The target was a DUF4440 domain-containing protein from Pseudovibrio: MLEILFSLEKQLLNPAARASAQQLEMMLHEDFIEIGASGRIYDRSQIINELLGSAADYPMRTLKDFRVRGLSGDLVQVFYDIAENGTRRSSIWKLEDSNWRIIFHQGTPTAL

The starting design was a minibinder of 92 residues: MSKEEELKKLAERLKKKYKNVDYFDSKNKPGEINIVGPKGVEIWIKLSKDKNIFIDVEIKEIYKGIIKDEIQVIKNKKVSLKEAIKILEKYL

Backbone model:
């Protein structure tokens, strides 16, 4: 679970390397919401368009101190830092029909 | 048999041997195998538009249930299918 969710989160953060439209459609829950580090709110279609549109110029992001916390039998929260932009991240993943789907992501700038 | 069919066939063989194997294809990425192995190993076998095969091998540093860091020990190396299988068996 830890290593699978790390792989999936990394795929979403580095779309130029690994993500396809098919992968994004499979990984994002229909009710997905993101709160960006700027405070803007994005839905599923906006995130898919952003990730596909920026793939060529997207900088490499390194996930540090990645860890998981079970919220329920089918809900897992993940936490990590992105070294390159100084943000703390949290996501919630839901297991549906043997597939993990991200339902929530939030980035928060670190103070320093 | 096309390179895409060879890669898809390899993915089906690997799914019989390893727990976490996925195969992806799309208009922009003509075929990729992802393997999430035990002890922090992750492998990608990728087909380019030019029908060349490339492999990535990444190793995670895990401490007390936390992935502290990740190291790319092989980055985008051009390989044959036979070489890819040898690398897989070395790390998995």
């Amino acid at each position: 679970m830890l290593e699978i969710l790390f792989s999936l989160e990394k795929q979403l953060l580095n779309p130029a390397a690994r993500a396809s439209a098919q992968q994004l459609e499979m990984m994002l829950h229909e009710d997905f919401i993101e709160i960006g580090a700027s405070g803007r709110i994005y839905d599923r279609s906006q995130i898919i368009n952003e990730l596909l549109g920026s793939a060529a110029d997207y900088p490499m992001r390194t996930l540090k101190d990645f860890r998981v916390r079970g919220l329920s039998g089918d809900l897992v929260q993940v936490f990590y830092d992105i070294a390159e932009n100084g943000t703390r991240r949290s996501s919630i993943w839901k297991l549906e029909d043997s597939n993990w789907r991200i339902i929530f992501h939030q980035g928060t700038p670190t103070a320093l | 048999m096309s390179k895409e069919e060879e890669l898809k066939k390899l993915a089906e063989r690997l799914k019989k041997k390893y727990k976490n194997v996925d195969y992806f294809d799309s208009k922009n990425k003509p075929g990729e195998i992802n393997i999430v192995g035990p002890k922090g190993v992750e492998i990608w076998i990728k087909l380019s538009k030019d029908k060349n095969i490339f492999i990535d091998v990444e190793i995670k540093e895990i401490y007390k249930g936390i992935i502290k860091d990740e190291i790319q020990v092989i980055k985008n190396k051009k390989v044959s299918l036979k070489e890819a299988i040898k690398i897989l068996e070395k790390y998995l």

The site centred on the target's N-terminal helix, which presented hydrophobic L2, I4 and F6 among polar E3, S7, K10 and Q11. It was flanked by a target loop around R18 and a target strand carrying D65, F66 and R67. The binder laid its sheet across the helix and paired its fifth strand with that target strand. All structures and outcomes were computed rather than measured, with changes in binding inferred from how a model rated each predicted interface. Each design was made from the best so far, called the parent sequence, and compared with it.

The first design carried K60L, in the binder's fourth strand, where the lysine had rested against target F6. The edit was predicted to be harmful. The variant could not be placed on the target with confidence, so there were no new contacts to explain why leucine did worse beside an aromatic ring.

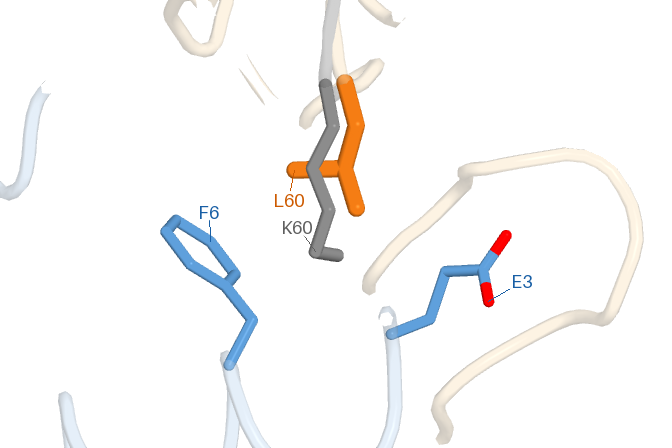
The K60L edit beside target E3 and F6, with the old side chain in gray, the new one in orange and target residues in blue. Only one of the repeated predictions is pictured each time, with dashes for its possible hydrogen bonds; the text goes by what most predictions agree on, which may be fewer bonds.

The next design combined F24H, D25T and I67Y. Binder F24 had touched target Q23, and D25 had grazed target Q22. Binder I67 had nestled against target L2, F6 and F66 while making backbone hydrogen bonds with target D65 and F66. The design ranked far worse and gave no dependable complex. A large, polar-tipped tyrosine may have fitted that hydrophobic patch poorly, although the edits were not separated.

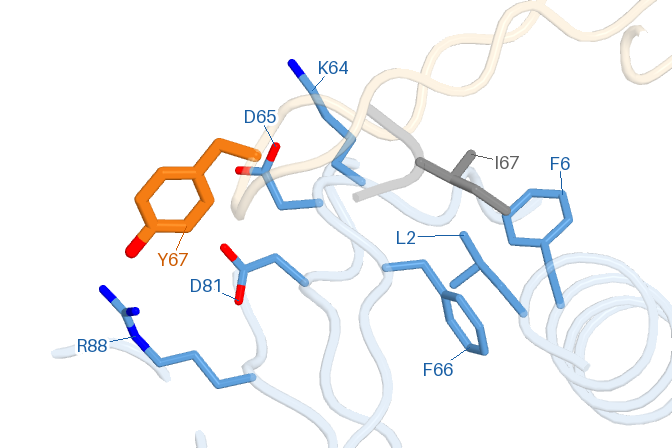
I67Y overlaid on the parent pose, near target L2, F6, D65 and F66.

E32K reversed a charge in the binder's second strand, where the glutamate had only brushed target A17 and R18. It was expected to reduce affinity sharply. No convincing arrangement of the chains emerged, but repulsion between the new lysine and target R18 was a plausible cause.

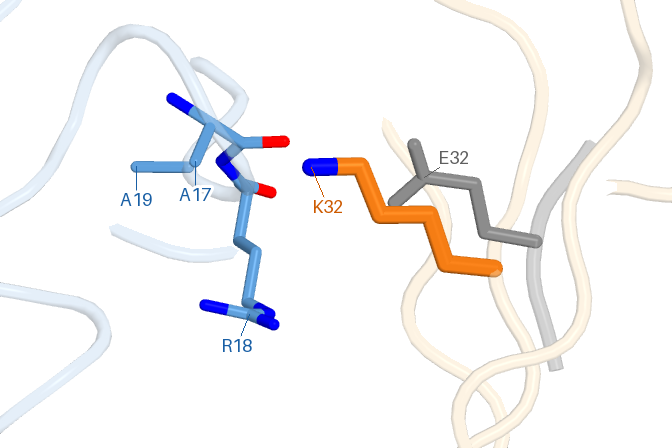
E32K overlaid on the parent pose, beside target A17, R18 and A19.

E42Y, K68D and E70Q were made together. Binder E42 and E70 had formed salt bridges with target K10, the former also hydrogen-bonding to target S7 and the latter touching target F6. Binder K68 had paired with target D65. The design scored far below the parent sequence, and its placement was uncertain. Removing acids from around a lysine while setting an acid opposite an aspartate probably spoiled the match of charges, though no single edit could be blamed.

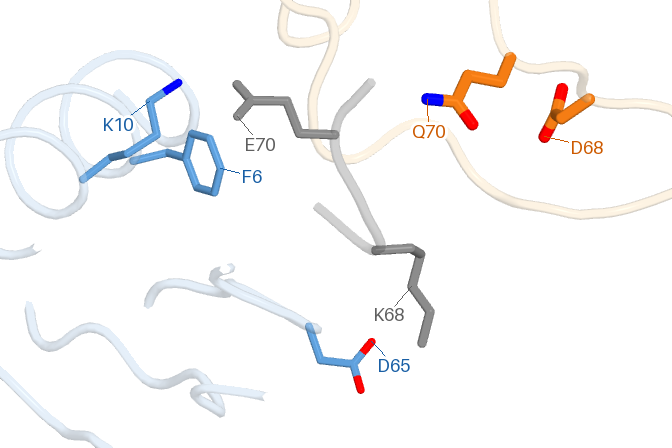
K68D and E70Q overlaid on the parent pose, with target F6, K10 and D65.

I67M changed only the binder residue that lay against target L2, F6 and F66. It ranked far worse, with no reliable binding geometry. Since methionine is also hydrophobic, shape seemed to matter here. Isoleucine is compact, β-branched and well suited to a strand, whereas methionine is longer and more flexible.

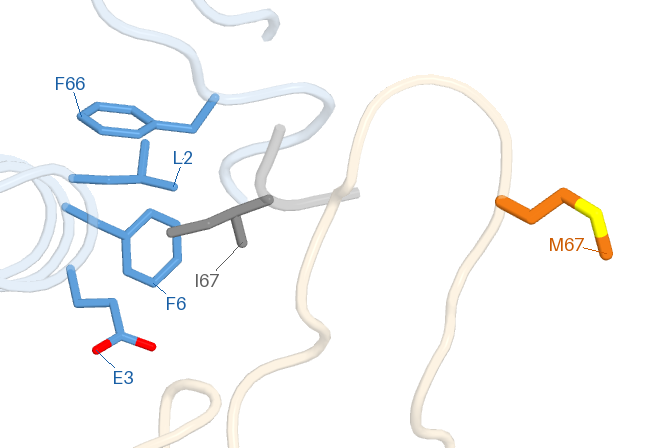
I67M overlaid on the parent pose, among target L2, E3, F6 and F66.

I66Q put an amide at the neighbouring binder position, where isoleucine had lain across target D65 and R67. The edit was predicted to be harmful, and the model did not settle on a complex. Isoleucine may have served to cover the aliphatic parts of those charged side chains, or to keep the pairing strand extended.

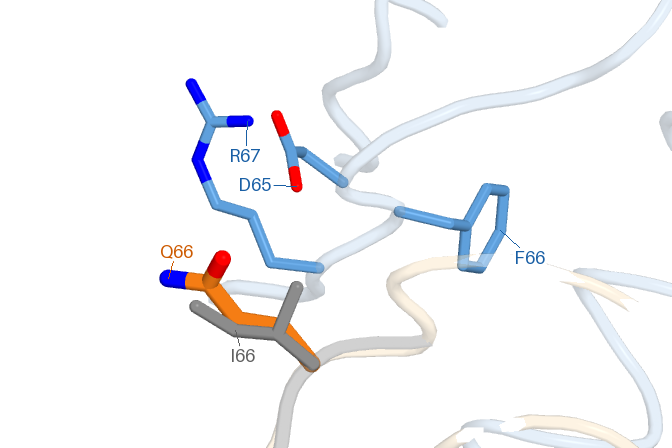
I66Q opposite target D65, F66 and R67.

I66R replaced the same isoleucine, next to target D65 and R67, with a positive side chain. It scored below the parent sequence and yielded no trustworthy contacts. Arginine could in principle have paired with the aspartate, but like glutamine it gave up a branched hydrophobic group, which may have been the shared cost.

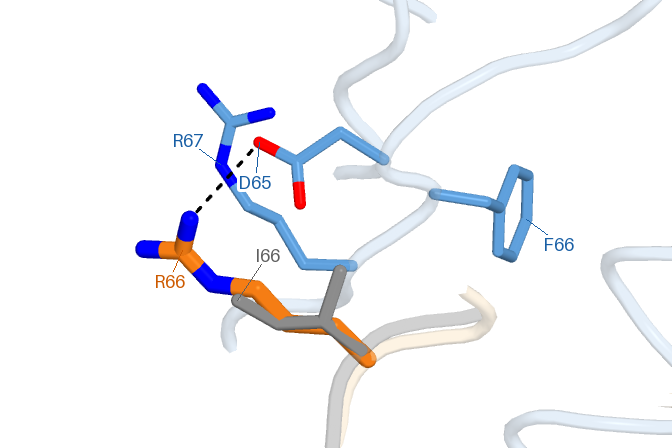
I66R opposite target D65, F66 and R67.

E58F placed an aromatic ring in the binder's fourth strand, where glutamate had formed salt bridges with target K10 and R18. The design ranked far better and became the parent sequence. The phenylalanine only grazed target K10, while binder I67 gained contact with target E3. These small changes did not explain so large a gain. The glutamate may have paid more to shed water than its salt bridges returned, or phenylalanine may have steadied the strand.

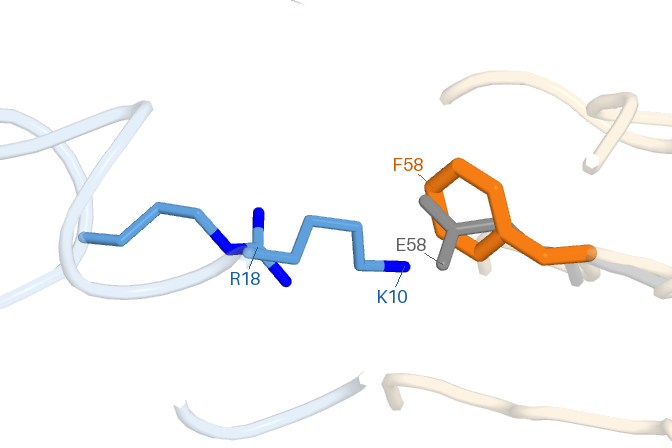
E58F with target K10 and R18.

K60E reversed the charge of a binder lysine that now lay against target E3 and F6. It was predicted to be harmless, ranking about the same, and was not kept. The glutamate still touched target F6 but sat near the like charge of target E3, which lost its backbone hydrogen bond from binder G40 and its contact with binder I67. A positive charge was apparently dispensable here.

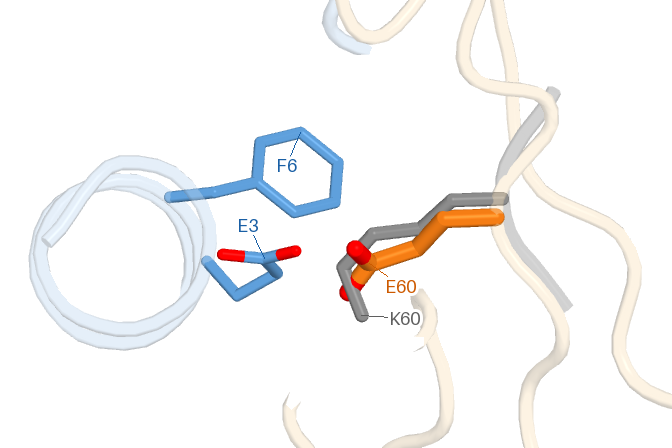
K60E beside target E3 and F6.

Another design combined D25H, E42W and D69H. Binder D25 had been at the fringe of target Q22, E42 had bonded to target S7 and K10, and D69 had made a salt bridge with target K64. The set was expected to reduce affinity greatly, and no credible complex was obtained. Lost partners for the target lysines or crowding by tryptophan could each have contributed.

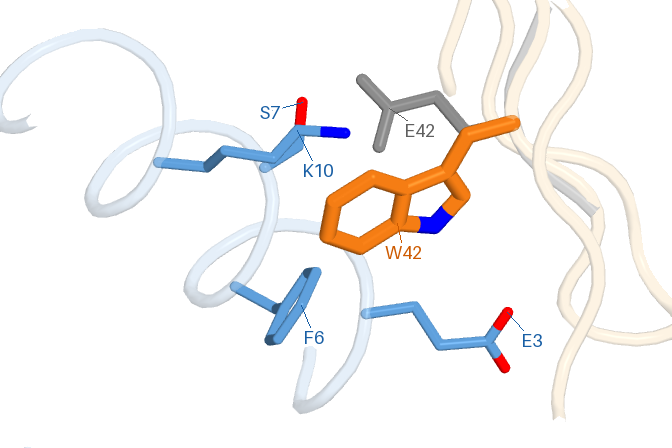
E42W overlaid on the parent pose, facing target E3, F6, S7 and K10.

E32V removed the binder acid that lightly touched target R18. The design ranked worse. Valine made a glancing contact with target A17, binder W44 shifted from target R18 to A17, and binder N34 gained a hydrogen bond to target S7. Together with E32K, this suggested that an acid helped to accommodate the target arginine in these backgrounds.

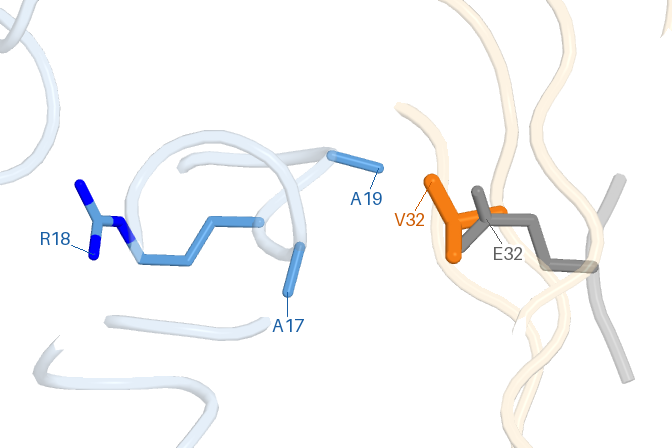
E32V beside target A17, R18 and A19.

K60L was tried on the parent sequence containing F58, in which the lysine touched target E3 and F6. It scored below that parent. Leucine retained only target F6, binder I67 lost target E3, and binder F58 reached target M60. Reduced contact with target E3 was not a sufficient explanation, since K60E had loosened contacts there without penalty.

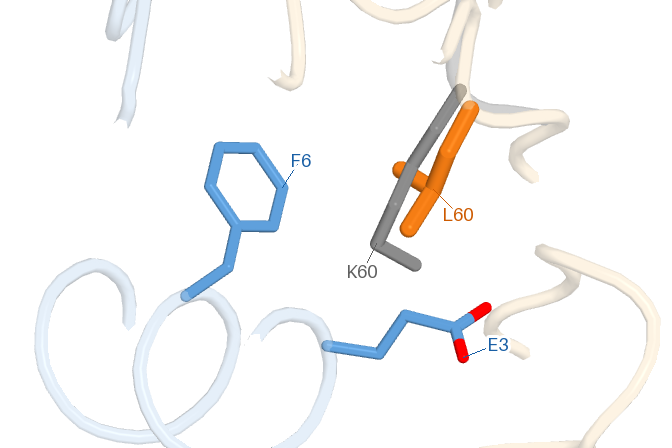
K60L with target E3 and F6.

G65P altered the loop leading into the binder's fifth strand, where glycine had skimmed target L2, F66 and R67. The edit was predicted to be very harmful, and the binder's position became uncertain. Glycine allows backbone angles that proline cannot adopt, so the edit may have distorted the approach to the strand pairing.

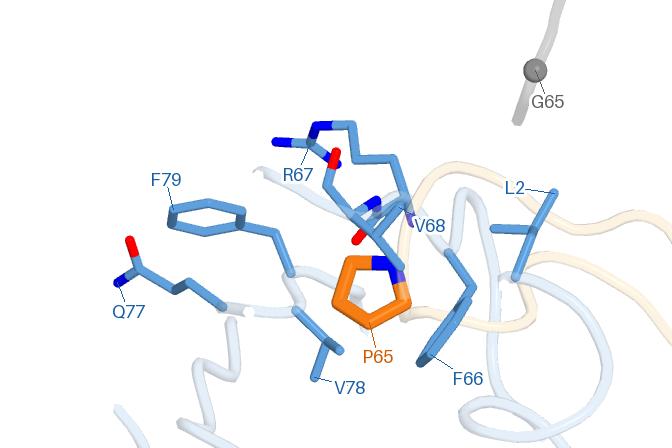
G65P overlaid on the parent pose, near target L2, F66, R67 and V68.

V41Y enlarged a residue in the binder's third strand that had made only marginal contact with target E3. The design ranked far worse. Tyrosine found no consistent partner on the target, binder N20 lost target I4, and binder V36 and G40 lost their contacts with target E3. The ring probably disturbed the part of the binder that met the start of the helix.

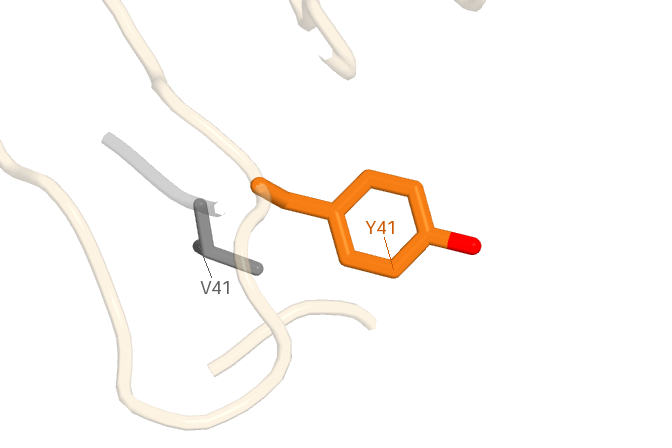
V41Y, with no target residue near enough to be drawn.

D22F, K29Y and E32V came as a set. Binder D22, in the first strand, had had no stable target contact. Binder K29 had hydrogen-bonded to the backbone of target A17 and leaned on target R18, which binder E32 also brushed. The set was expected to enhance affinity, and all three edits entered the parent sequence.

The new F22 met target I4, Y29 grazed target A16, and V32 had no regular partner. Binder D25 and N34 gained hydrogen bonds to target S20 and S7, respectively, and binder K27 paired backbones with target R18 as binder W44 left it. Added hydrophobic contact and a reseated loop may have helped. E32V alone had ranked worse, so the gain presumably required one or both of its companions.

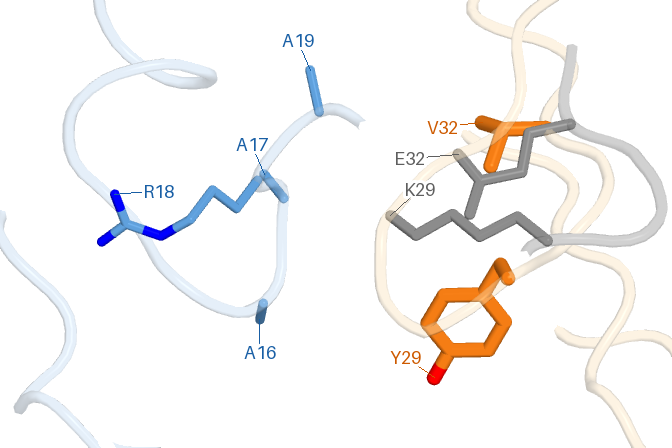
K29Y and E32V along target A16, A17, R18 and A19.

K27V changed a binder loop residue that hydrogen-bonded to the backbones of target R18 and L52. It scored about level with the parent sequence and was not carried forward. Valine kept the backbone bond to target R18 and rested against that residue, while the bond to target L52 disappeared. The main chain seemed to matter more here than the lysine's amine.

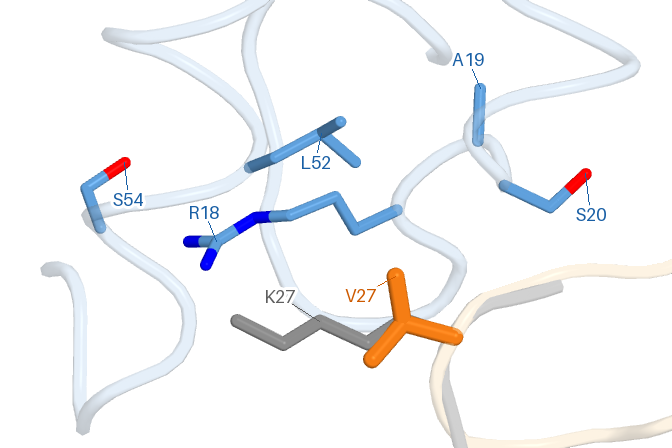
K27V near target R18, S20, L52 and S54.

K60L was then applied to the parent sequence containing F22, Y29, V32 and F58, where the lysine touched target F6 and made a salt bridge with target E3. It was predicted to be helpful and was kept. Leucine stayed on target F6, binder F22 moved from target I4 to S7 and L8, and binder F24 reached target A19. Binder V36 lost target I4, and binder G40 lost its bond to target E3. As the same edit had twice ranked worse, its value probably depended on a shift in seating that the intervening edits made favorable.

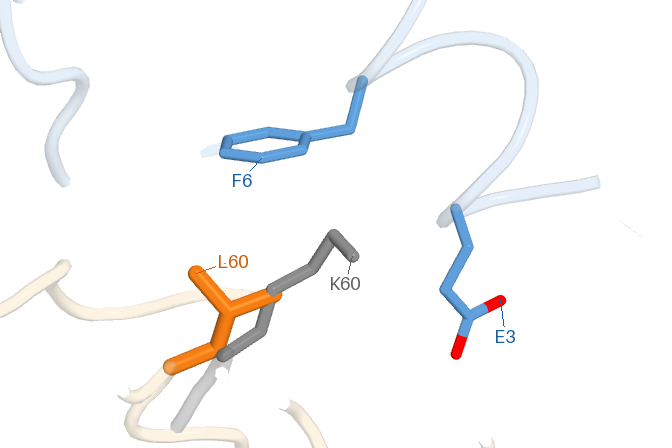
K60L next to target E3 and F6.

N34F, K68N and E70G were combined. Binder N34 had hydrogen-bonded to target S7 and Q11, and K68 had held target D65 through both backbone and charge. Binder E70 had touched target F6 and T62, paired with target K10 and bonded to the backbone of target L63. The design scored far below the parent sequence and could not be placed reliably. Losing so much polar anchoring was a likely cause, although each edit's share was unknown.

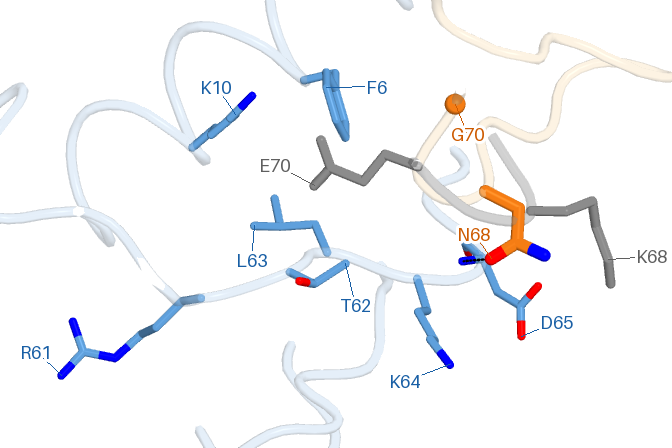
E70G and K68N with target F6, K10, T62, L63 and D65.

W44M replaced a tryptophan in the binder's third strand that had spanned target K10, Q11, A17 and M60. The design ranked far worse. Methionine touched only target R18, and nearby contacts rearranged: binder F22 traded target L8 for I4, F24 traded target A19 for R18, and Y29 left target A16 as binder S26 bonded to its backbone. The broad indole had probably filled a space between helix and loops that a slender chain could not.

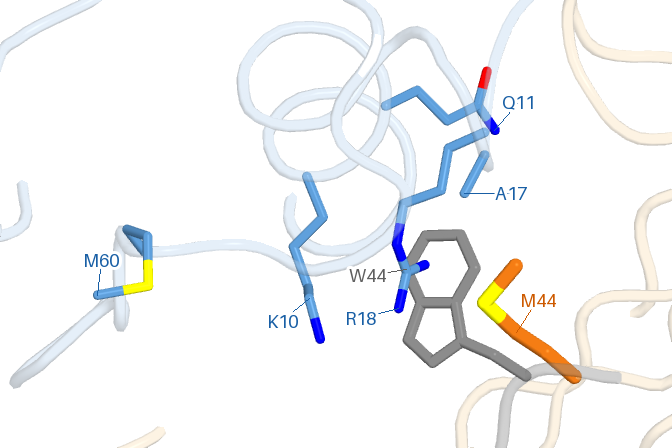
W44M among target K10, Q11, A17, R18 and M60.

The best design overall carried D22F, K29Y, E32V, E58F and K60L, ranked far better than the start and had a confidently predicted interface. Its sequence was: MSKEEELKKLAERLKKKYKNVFYFDSKNYPGVINIVGPKGVEIWIKLSKDKNIFIDVFILEIYKGIIKDEIQVIKNKKVSLKEAIKILEKYL

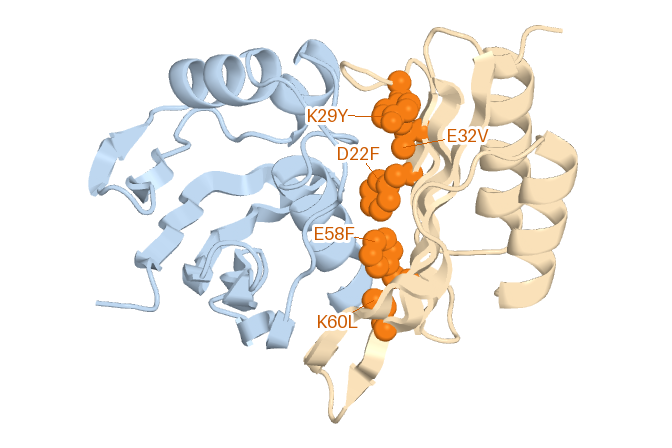
The whole final complex, with the target in pale blue, the binder in pale orange and side chains that differ from the start as orange spheres.

The predictions favored a binder that paired a strand with target D65 and F66 and covered the adjoining helix with its sheet. Isoleucine was preferred at binder position 67, against target L2, F6 and F66, and at position 66, with glycine preceding them. Aromatic side chains suited the sheet: W44 between the target's helix and loops, F58 in place of an acid near target M60 and T62, and F22 on target S7, L8 and Q11, although F22 was never tested alone. Leucine at binder position 60, on target F6, was favored only after the edits at 22, 29 and 32.

Around these contacts, the best-ranked design retained acidic E42 and E70 for target K10, D69 for target K64, basic K68 for target D65, and the amide of N34 for target S7 and Q11. The evidence for these came only from combined edits. The predictions disfavored stripping out that polar network, putting proline at binder position 65, tyrosine at 41 or lysine at 32, making 66 polar, or substituting flexible methionine for the defined shapes of W44 and I67.